Student: The target is acyl carrier protein from Persephonella marina: MEERIKEIIADQLGIDVEQIKPESKFVDDLGADSLDVVELIMAFEEEFDVEIPDEDAEKIQTVGDVINYIKEKKGE

The starting minibinder is: MNELQRTIFLNFLRFAKVVREARPAARTQRRFDSLARELRAAGNAPRPSVDLVGRIMEQGREIVDALLQ

Predicted starting complex, target first:
Amino acid sequence: MEERIKEIIADQLGIDVEQIKPESKFVDDLGADSLDVVELIMAFEEEFDVEIPDEDAEKIQTVGDVINYIKEKKGE
Amino acid sequence: MNELQRTIFLNFLRFAKVVREARPAARTQRRFDSLARELRAAGNAPRPSVDLVGRIMEQGREIVDALLQ
Repeated sequence: MEERIKEIIADQLGIDVEQIKPESKFVDDLGADSLDVVELIMAFEEEFDVEIPDEDAEKIQTVGDVINYIKEKKGE
Repeated sequence: MNELQRTIFLNFLRFAKVVREARPAARTQRRFDSLARELRAAGNAPRPSVDLVGRIMEQGREIVDALLQ
């Protein structure tokens, strides 16, 4: 799960997967703009078959936030 | 993320989800993709124009509204 999340981020942002850590912030650390984050949210929804409501999407800032969110939705 | 960027994010996330679910004709998808590129350029400009961003967002809303009919 975590590795697949990192692959999606690396592909979408055009960066090396080794740069991606759980504490990495999409905008501040990985160089994403607002629309990159929109595309990432939608890619995560499709890959993991989950819904990420706008209020939850707004709170996601780091890779770890995404990992924890998806784990919570799938692990229940 | 500053307030303008948050506004862009939330509105376009909503629009993009509607477009994805509607699975529109290729022509409509290309119009939406073109608007996304314009929005990215406008929002990332050194001194973003609120009026320009607003006009692009309204065009996106028009596409979304047509798809929901």

Tutor: All structures and outcomes here are computed predictions, not measurements.

Student: The first trial is Leu10Glu/Leu13Tyr/Arg20Lys. The binder's Leu10 rests on the target's Glu58, Leu13 on Val38, Ile41 and Asp54, and Arg20 holds Met42, Glu45 and Glu46. What is the expected effect on binding?

Tutor: It is expected to fall sharply, and no reliable complex emerges. Glu10 may repel the target's Glu58, tyrosine may crowd Leu13's site, and lysine offers fewer hydrogen bonds than arginine. Any of these could be responsible.

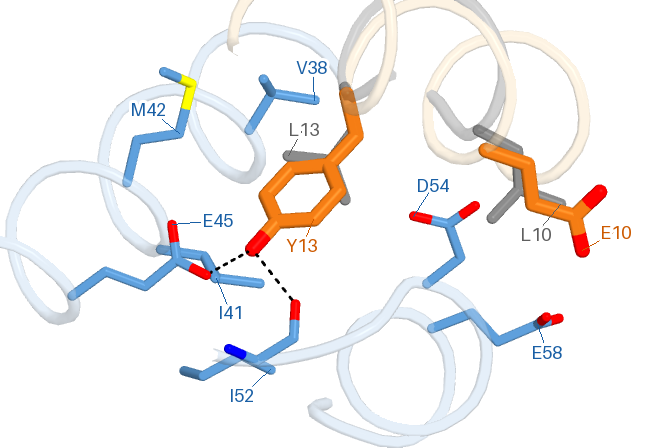
Leu13Tyr and Leu10Glu near the target's Val38, Ile41, Asp54 and Glu58, with old side chains gray, new ones orange and target residues blue. Here and below, any dashes link polar atoms that lie close in one sampled model; the description keeps to bonds found in a majority of the models.

Student: Next is Phe12Ser/Leu13Gly/Asn44Lys. Phe12 lies against the target's Leu35, Leu13 against Val38 and Ile41, and Asn44 hydrogen-bonds to Asp33. Would the binder lose grip?

Tutor: Yes, its predicted grip loosens greatly, leaving its placement uncertain. Serine and glycine probably leave hydrophobic surface uncovered, and glycine can also destabilize the first helix.

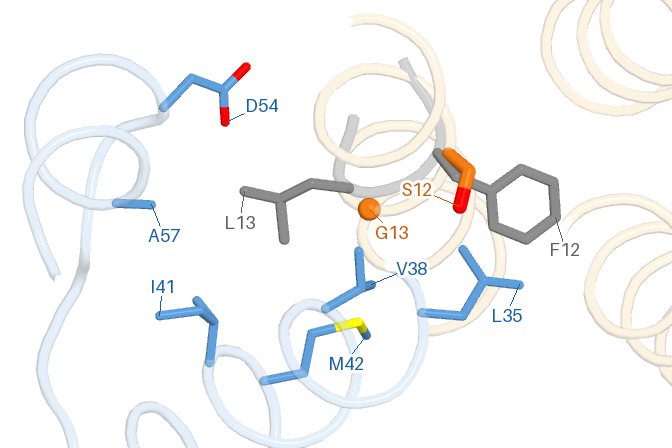
Leu13Gly and Phe12Ser, overlaid on the earlier pose, near the target's Leu35, Val38 and Ile41.

Student: In Arg14Tyr/Arg37Glu, Arg14 only grazes the target's Asp54, and Arg37 has no lasting contact. True or false: binding changes very little.

Tutor: False; predicted binding improves, and this becomes the working design. Tyr14 still only grazes Asp54 and Glu37 stays clear of the target, so the contacts don't explain the gain.

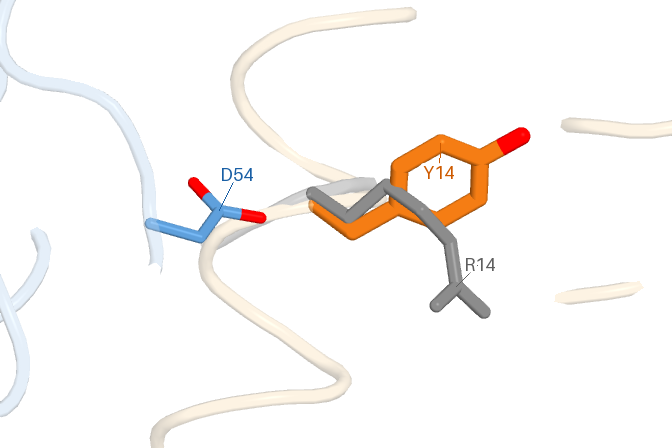
Arg14Tyr beside the target's Asp54.

Student: What should I expect from Arg6His/Leu13Met/Lys17Phe? Arg6 pairs with the target's Glu58, and Leu13 sits on Val38 and Ile41. Lys17 forms salt bridges with Glu45 and Asp54 and a hydrogen bond to the Ile52 backbone.

Tutor: Expect much weaker binding, with no dependable pose. Phenylalanine can replace none of Lys17's polar bonds, and histidine is shorter than arginine and mostly neutral. Those losses could explain it whether or not methionine fits.

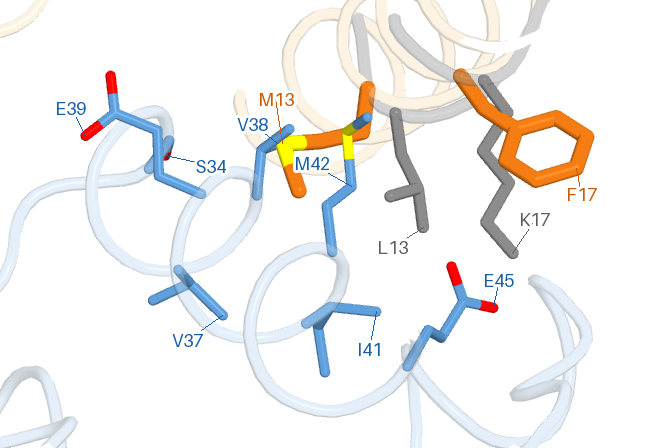
Leu13Met and Lys17Phe, overlaid on the earlier pose, near the target's Val38, Ile41, Met42 and Glu45.

Student: Leu13Ile/Lys17His/Arg40Tyr changes two of those again, plus Arg40 on the second helix, which touches the target's Leu35 and pairs with Asp33, Asp36 and Glu39. Would the hold loosen?

Tutor: Yes, the predicted hold is far looser, and the binder finds no settled position. Removing positive charge from two acidic patches is a likely cause, so this says little about isoleucine itself.

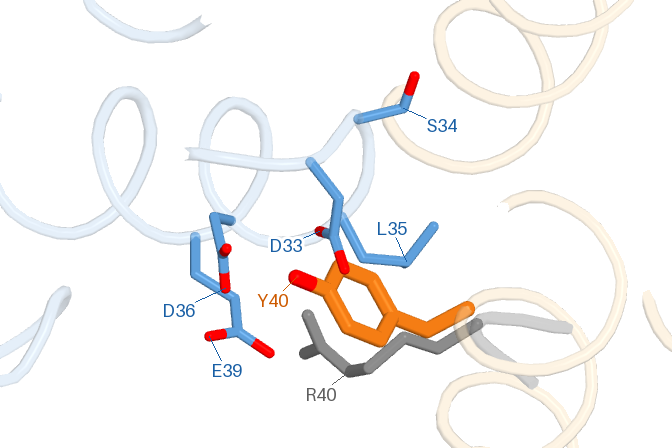
Arg40Tyr, overlaid on the earlier pose, near the target's Asp33, Leu35, Asp36 and Glu39.

Student: In Leu10Lys/Ala36Glu, Leu10 leans on the target's Glu58 and Ala36 just brushes Leu35. Is it true that binding hardly changes?

Tutor: No, predicted binding deteriorates badly, with no trustworthy pose. Lysine looks like a reasonable partner for Glu58, but Glu36 brings negative charge toward an acidic surface. That repulsion may dominate, though the two effects can't be separated.

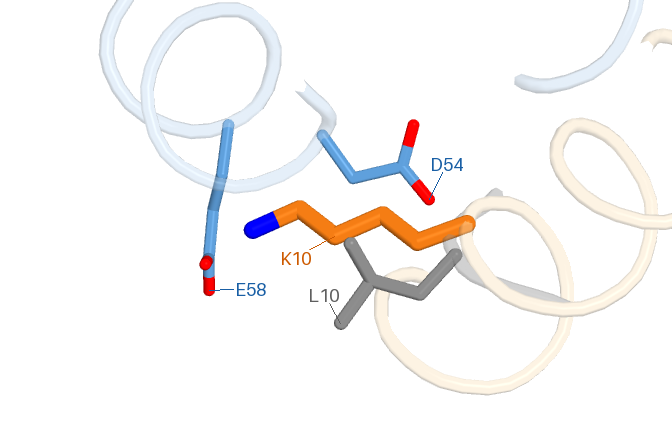
Leu10Lys, overlaid on the earlier pose, near the target's Asp54 and Glu58.

Student: What about Arg6Asp/Phe9Val/Leu39Gln? Arg6 pairs with the target's Glu58, Phe9 covers Val37, Val38 and Ala57, and Leu39 meets Leu35.

Tutor: Binding is expected to diminish greatly, and no clear complex forms. Aspartate would turn attraction into repulsion, valine covers less than a ring, and glutamine is a polar partner for a greasy leucine. Each plausibly contributes.

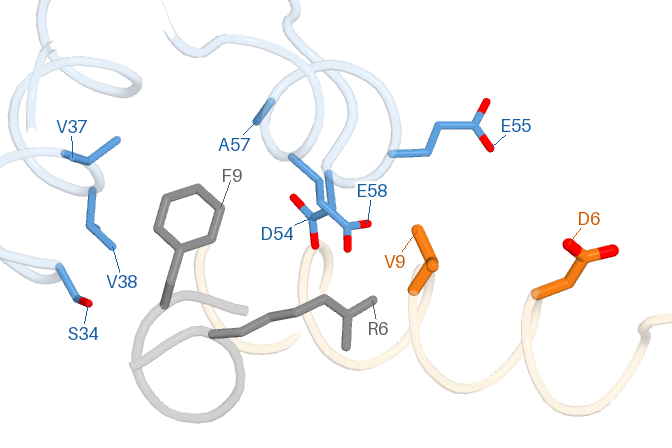
Phe9Val and Arg6Asp, overlaid on the earlier pose, near the target's Val37, Val38, Ala57 and Glu58.

Student: Would Gln5Glu/Ala42Val/Ser49Asp cost any grip? Gln5 hydrogen-bonds to the target's Ser34 through both side chain and backbone. Ala42 and Ser49 have no regular contact.

Tutor: Yes, the modelled grip loosens. Glu5 keeps only the backbone bond, and the other two remain off the interface. Losing glutamine's amide, or adding negative charge against an acidic target, may be the cost.

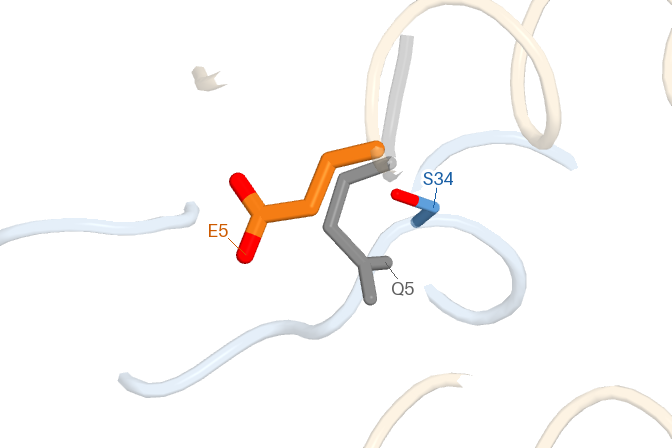
Gln5Glu beside the target's Ser34.

Student: In Phe12Lys/Tyr14His, Phe12 rests on the target's Leu35 and Tyr14 skims Asp54. True or false: this makes little difference.

Tutor: False; predicted binding deteriorates. Lys12 touches Val38 instead of Leu35, while His14 still skims Asp54. Phe9 gains contact with the target's Glu58, but Gln5 loses its backbone bond to Ser34. Lysine probably covers Leu35 less well than an aromatic ring, although His14 may share the blame.

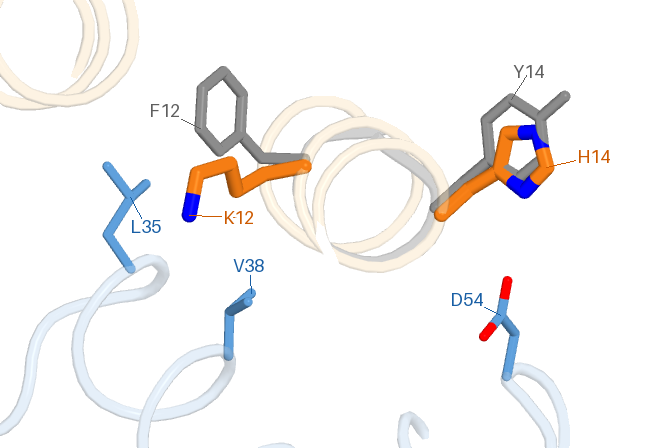
Phe12Lys and Tyr14His near the target's Leu35, Val38 and Asp54.

Student: What is expected of Leu10Phe/Leu13Arg? Leu10 touches the target's Glu58, and Leu13 touches Val38, Ile41 and Asp54.

Tutor: A large drop in binding is expected. Phe10 lies against Asp54 and Glu58. Arg13 keeps Val38, pairs with Glu45 and Asp54, and bonds to the Ile52 backbone. Meanwhile the binder's Lys17 loses Asp54 and Ile52. Arginine appears to displace its neighbor, so the new bonds add little while putting charge in a largely hydrophobic site.

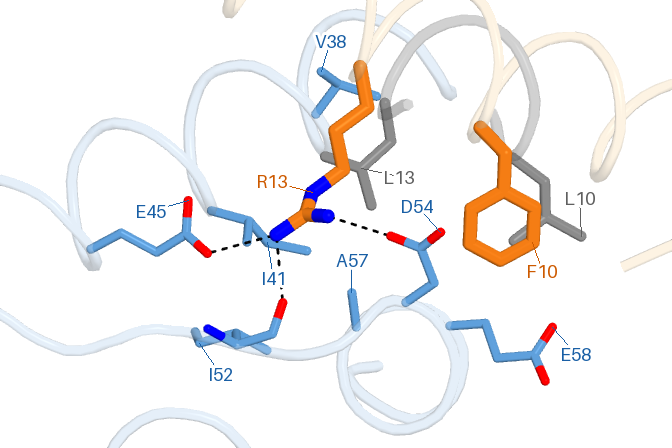
Leu13Arg and Leu10Phe near the target's Val38, Glu45, Ile52, Asp54 and Glu58.

Student: Would Gln5Tyr/Arg20His/Asn44Tyr weaken the hold? Gln5 bonds to the target's Ser34 and Asn44 to Asp33. Arg20 pairs with Glu45 and Glu46 and bonds to the Met42 backbone.

Tutor: Yes, the predicted hold weakens severely, and no pose is convincing. Histidine lacks arginine's reach and steady charge, and tyrosines may be too bulky to reproduce the amides' hydrogen bonds.

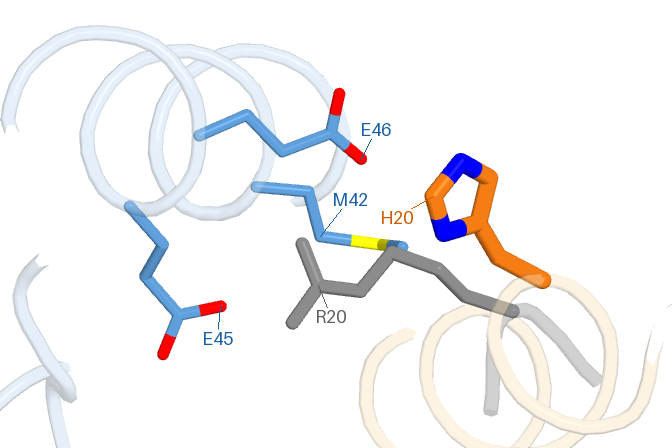
Arg20His, overlaid on the earlier pose, near the target's Met42, Glu45 and Glu46.

Student: In Gln5Glu/Ala36Lys/Val53Ile, Gln5 bonds to the target's Ser34, Ala36 brushes Leu35, and Val53 has no lasting contact. Does binding stay about the same?

Tutor: No, predicted binding declines. Lys36 gains a salt bridge to the target's Glu39 and Ile53 stays away, but Glu5 now hardly reaches Ser34. Both variants with Gln5Glu fare worse, which casts suspicion on it without isolating it.

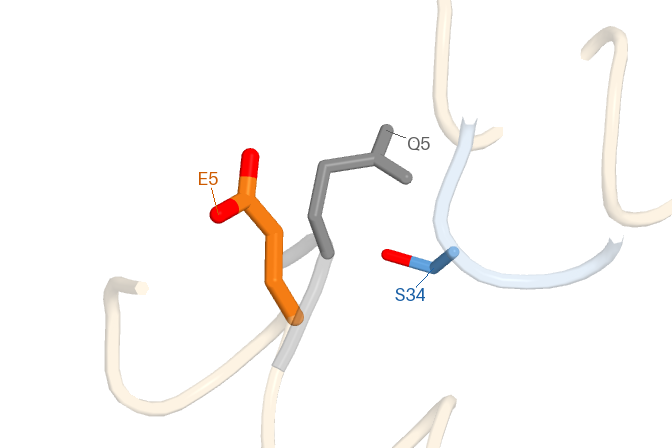
Gln5Glu next to the target's Ser34.

Student: What is the expected effect of Lys17Asp/Asn44Asp? Lys17 links the target's Glu45, Asp54 and Ile52 backbone, and Asn44 bonds to Asp33.

Tutor: Binding is expected to fall steeply, with no reliable placement. Both substitutions put a carboxylate where the target already has carboxylates, so repulsion probably replaces favorable bonds at both sites.

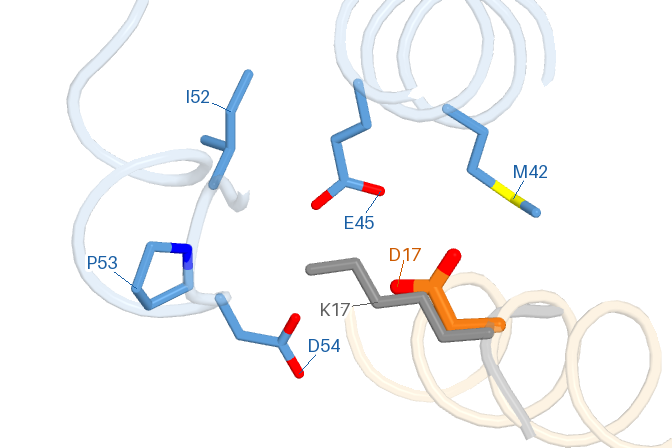
Lys17Asp, overlaid on the earlier pose, near the target's Glu45, Ile52 and Asp54.

Student: Would Ile8Val/Leu10Tyr/Lys17Tyr lose grip? Ile8 grazes the target's Ser34 and Leu35, Leu10 rests on Glu58, and Lys17 sits between Glu45 and Asp54.

Tutor: Yes, the predicted grip is far weaker and the pose uncertain. Phenylalanine, histidine, aspartate and now tyrosine at position 17 all accompany large losses. Other substitutions always come along, but the pattern suggests this site needs a positive charge.

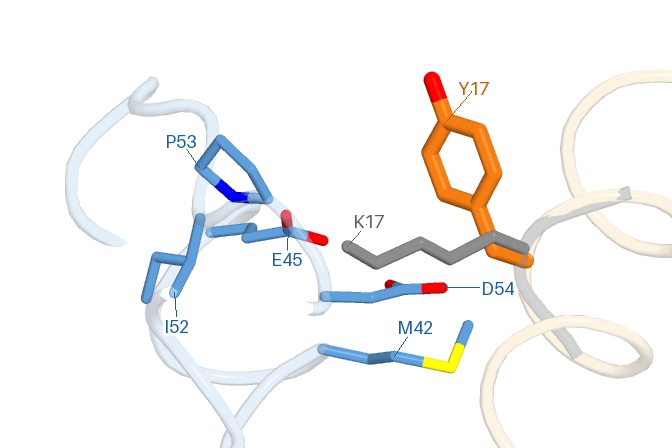
Lys17Tyr, overlaid on the earlier pose, near the target's Glu45, Ile52 and Asp54.

Student: In Phe12Tyr/Ser49Asp/Glu58Arg, Phe12 lies on the target's Leu35, while Ser49 and the binder's own Glu58 have no regular contact. True or false: binding changes very little.

Tutor: False; predicted binding improves, and this becomes the working design. Tyr12 keeps Leu35, adds Val38 and Glu39, and hydrogen-bonds to Glu39. Asp49 and Arg58 stay off the interface.

Elsewhere, Phe9 gains the target's Ile41 and Glu58, and Lys17 gains Met42. Leu13 loses Ile41, Arg40 loses Glu39, and Gln5 loses its backbone bond to Ser34. Tyrosine is the likeliest contributor, since its ring keeps the hydrophobic contact while its hydroxyl reaches an acid, but it is never tried alone.

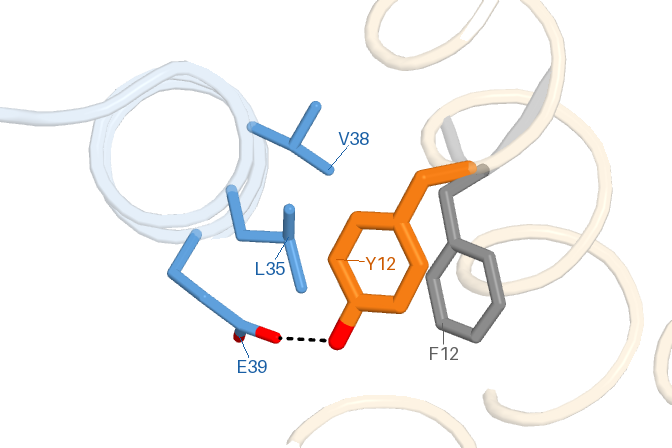
Phe12Tyr near the target's Leu35, Val38 and Glu39.

Student: What should I expect from Phe9Gln/Arg20Lys/Leu39Met? Phe9 now covers the target's Val37, Val38, Ile41, Ala57 and Glu58. Arg20 holds Met42, Glu45 and Glu46, and Leu39 meets Leu35.

Tutor: Expect far weaker binding and no dependable complex. Glutamine seems a poor replacement for a ring on that broad hydrophobic patch. Arg20Lys also appears in a large loss for the second time, so keeping the charge there may not suffice.

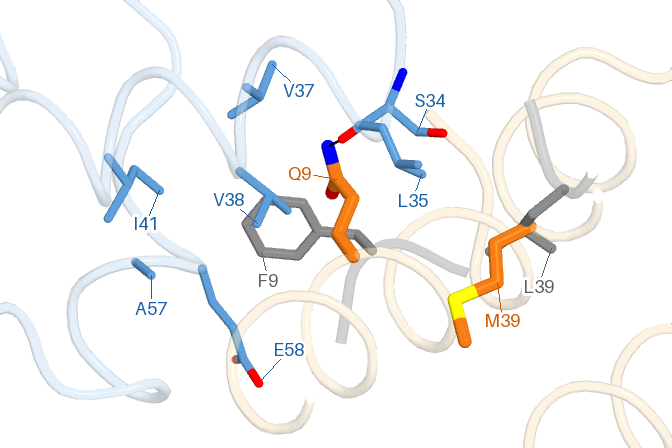
Phe9Gln and Leu39Met near the target's Leu35, Val37, Val38, Ile41 and Ala57.

Student: Would Leu39Ala/Arg40Ser loosen the hold? Both residues touch the target's Leu35, and Arg40 pairs with Asp33 and Asp36.

Tutor: Yes, the modelled hold loosens greatly. Ala39 no longer reaches the target, and Ser40 keeps just a hydrogen bond to Asp33. Tyr12 also loses Leu35, Gln5 loses its bond to Ser34, and Ile41 passes from Phe9 to Leu13. The long side chains of the second helix seem to enclose Leu35 and brace the first helix.

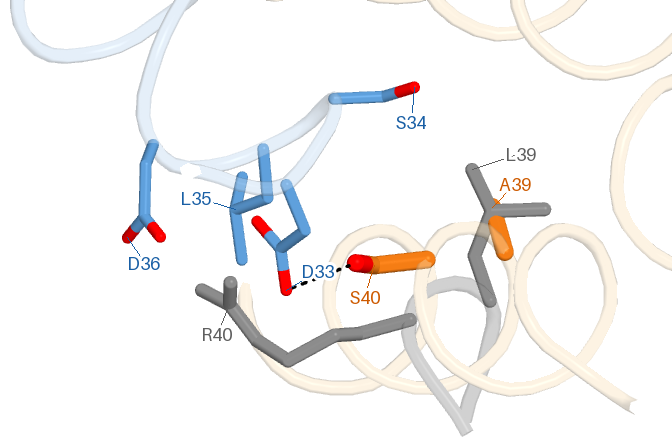
Arg40Ser and Leu39Ala near the target's Asp33, Leu35 and Asp36.

Student: In Leu10Arg/Glu21Arg/Gly60Met, Leu10 rests on the target's Glu58, and Glu21 and Gly60 have no lasting contact. Is it true that binding barely moves?

Tutor: No, predicted binding improves, making this the working design. Arg10 still lies against the target's Glu58 and adds a salt bridge to it, while Arg6 lets go. Gln5 regains its backbone bond to Ser34, and Arg21 and Met60 stay off the interface.

Since the salt bridge only changes hands, the contacts don't fully explain the gain. Arg21 may help by making the binder more positive, and Met60 by stiffening the third helix. Lys10 was part of a large loss, so positive charge at position 10 guarantees nothing.

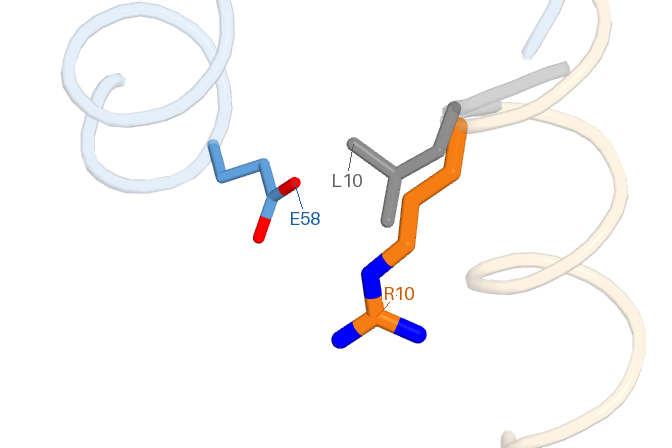
Leu10Arg beside the target's Glu58.

Student: What is the expected effect of Phe9Tyr/Arg20Met? Phe9 covers the patch around the target's Val37, Val38 and Ile41, and Arg20 holds Met42, Glu45 and Glu46.

Tutor: Binding is expected to diminish. Tyr9 gains Ser34 and a hydrogen bond to the Ala57 backbone but loses Ile41. Met20 still touches Met42, yet gives up the bond to its backbone and the salt bridges. Those polar losses probably outweigh anything the hydroxyl adds.

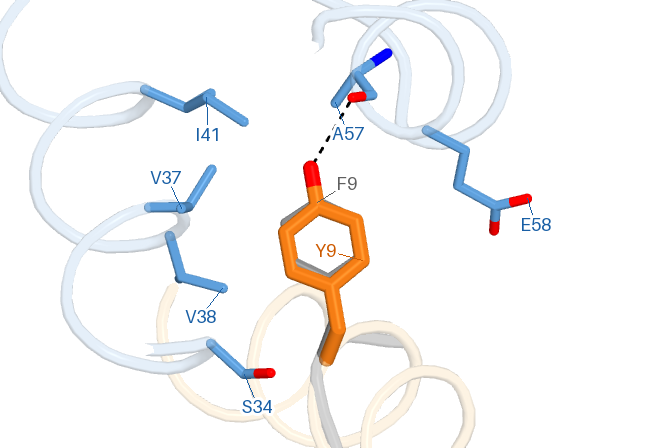
Phe9Tyr near the target's Ser34, Val37, Val38, Ile41 and Ala57.

Student: Which design comes out best overall?

Tutor: The one carrying Leu10Arg/Phe12Tyr/Arg14Tyr/Glu21Arg/Arg37Glu/Ser49Asp/Glu58Arg/Gly60Met. It has a confidently modelled interface and is predicted to bind far better than the start: MNELQRTIFRNYLYFAKVVRRARPAARTQRRFDSLAEELRAAGNAPRPDVDLVGRIMRQMREIVDALLQ

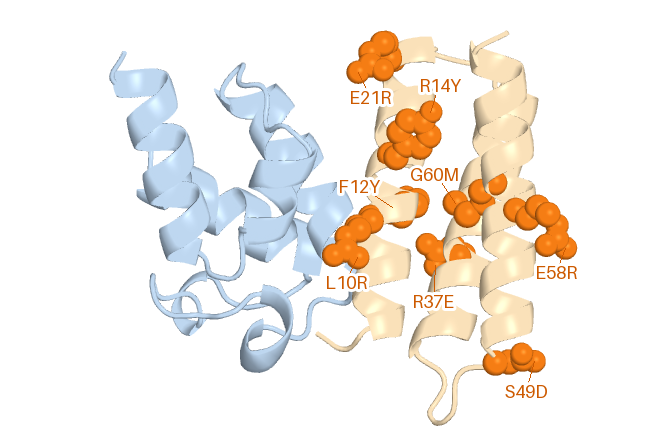
The final complex, with the target pale blue, the binder pale orange and side chains that differ from the start as orange spheres.

Student: So what does this target want from a binder?

Tutor: The predictions favor hydrophobic cover in the middle and long, positive side chains around it. In the middle, the binder's Phe9 and Leu13 cover the patch around the target's Val38, Ala16 meets Met42, and Leu39 meets Leu35. Position 12 suits an aromatic ring, with tyrosine also reaching Glu39.

Around the edge, Lys17 pairs with the target's Glu45 and Asp54, Arg20 with Glu45 and Glu46, Arg40 with Asp33 and Asp36, and Arg10 with Glu58. The neutral amides of Gln5 and Asn44 bond to Ser34 and Asp33.

The predictions argue against acids facing the target's acids, against shrinking or charging the hydrophobic residues, and against replacing Leu13, Lys17, Arg20 or Arg40. A new salt bridge may gain nothing if it displaces a neighbor's. Because the substitutions always come in groups, these patterns are firmer than the verdict on any single one.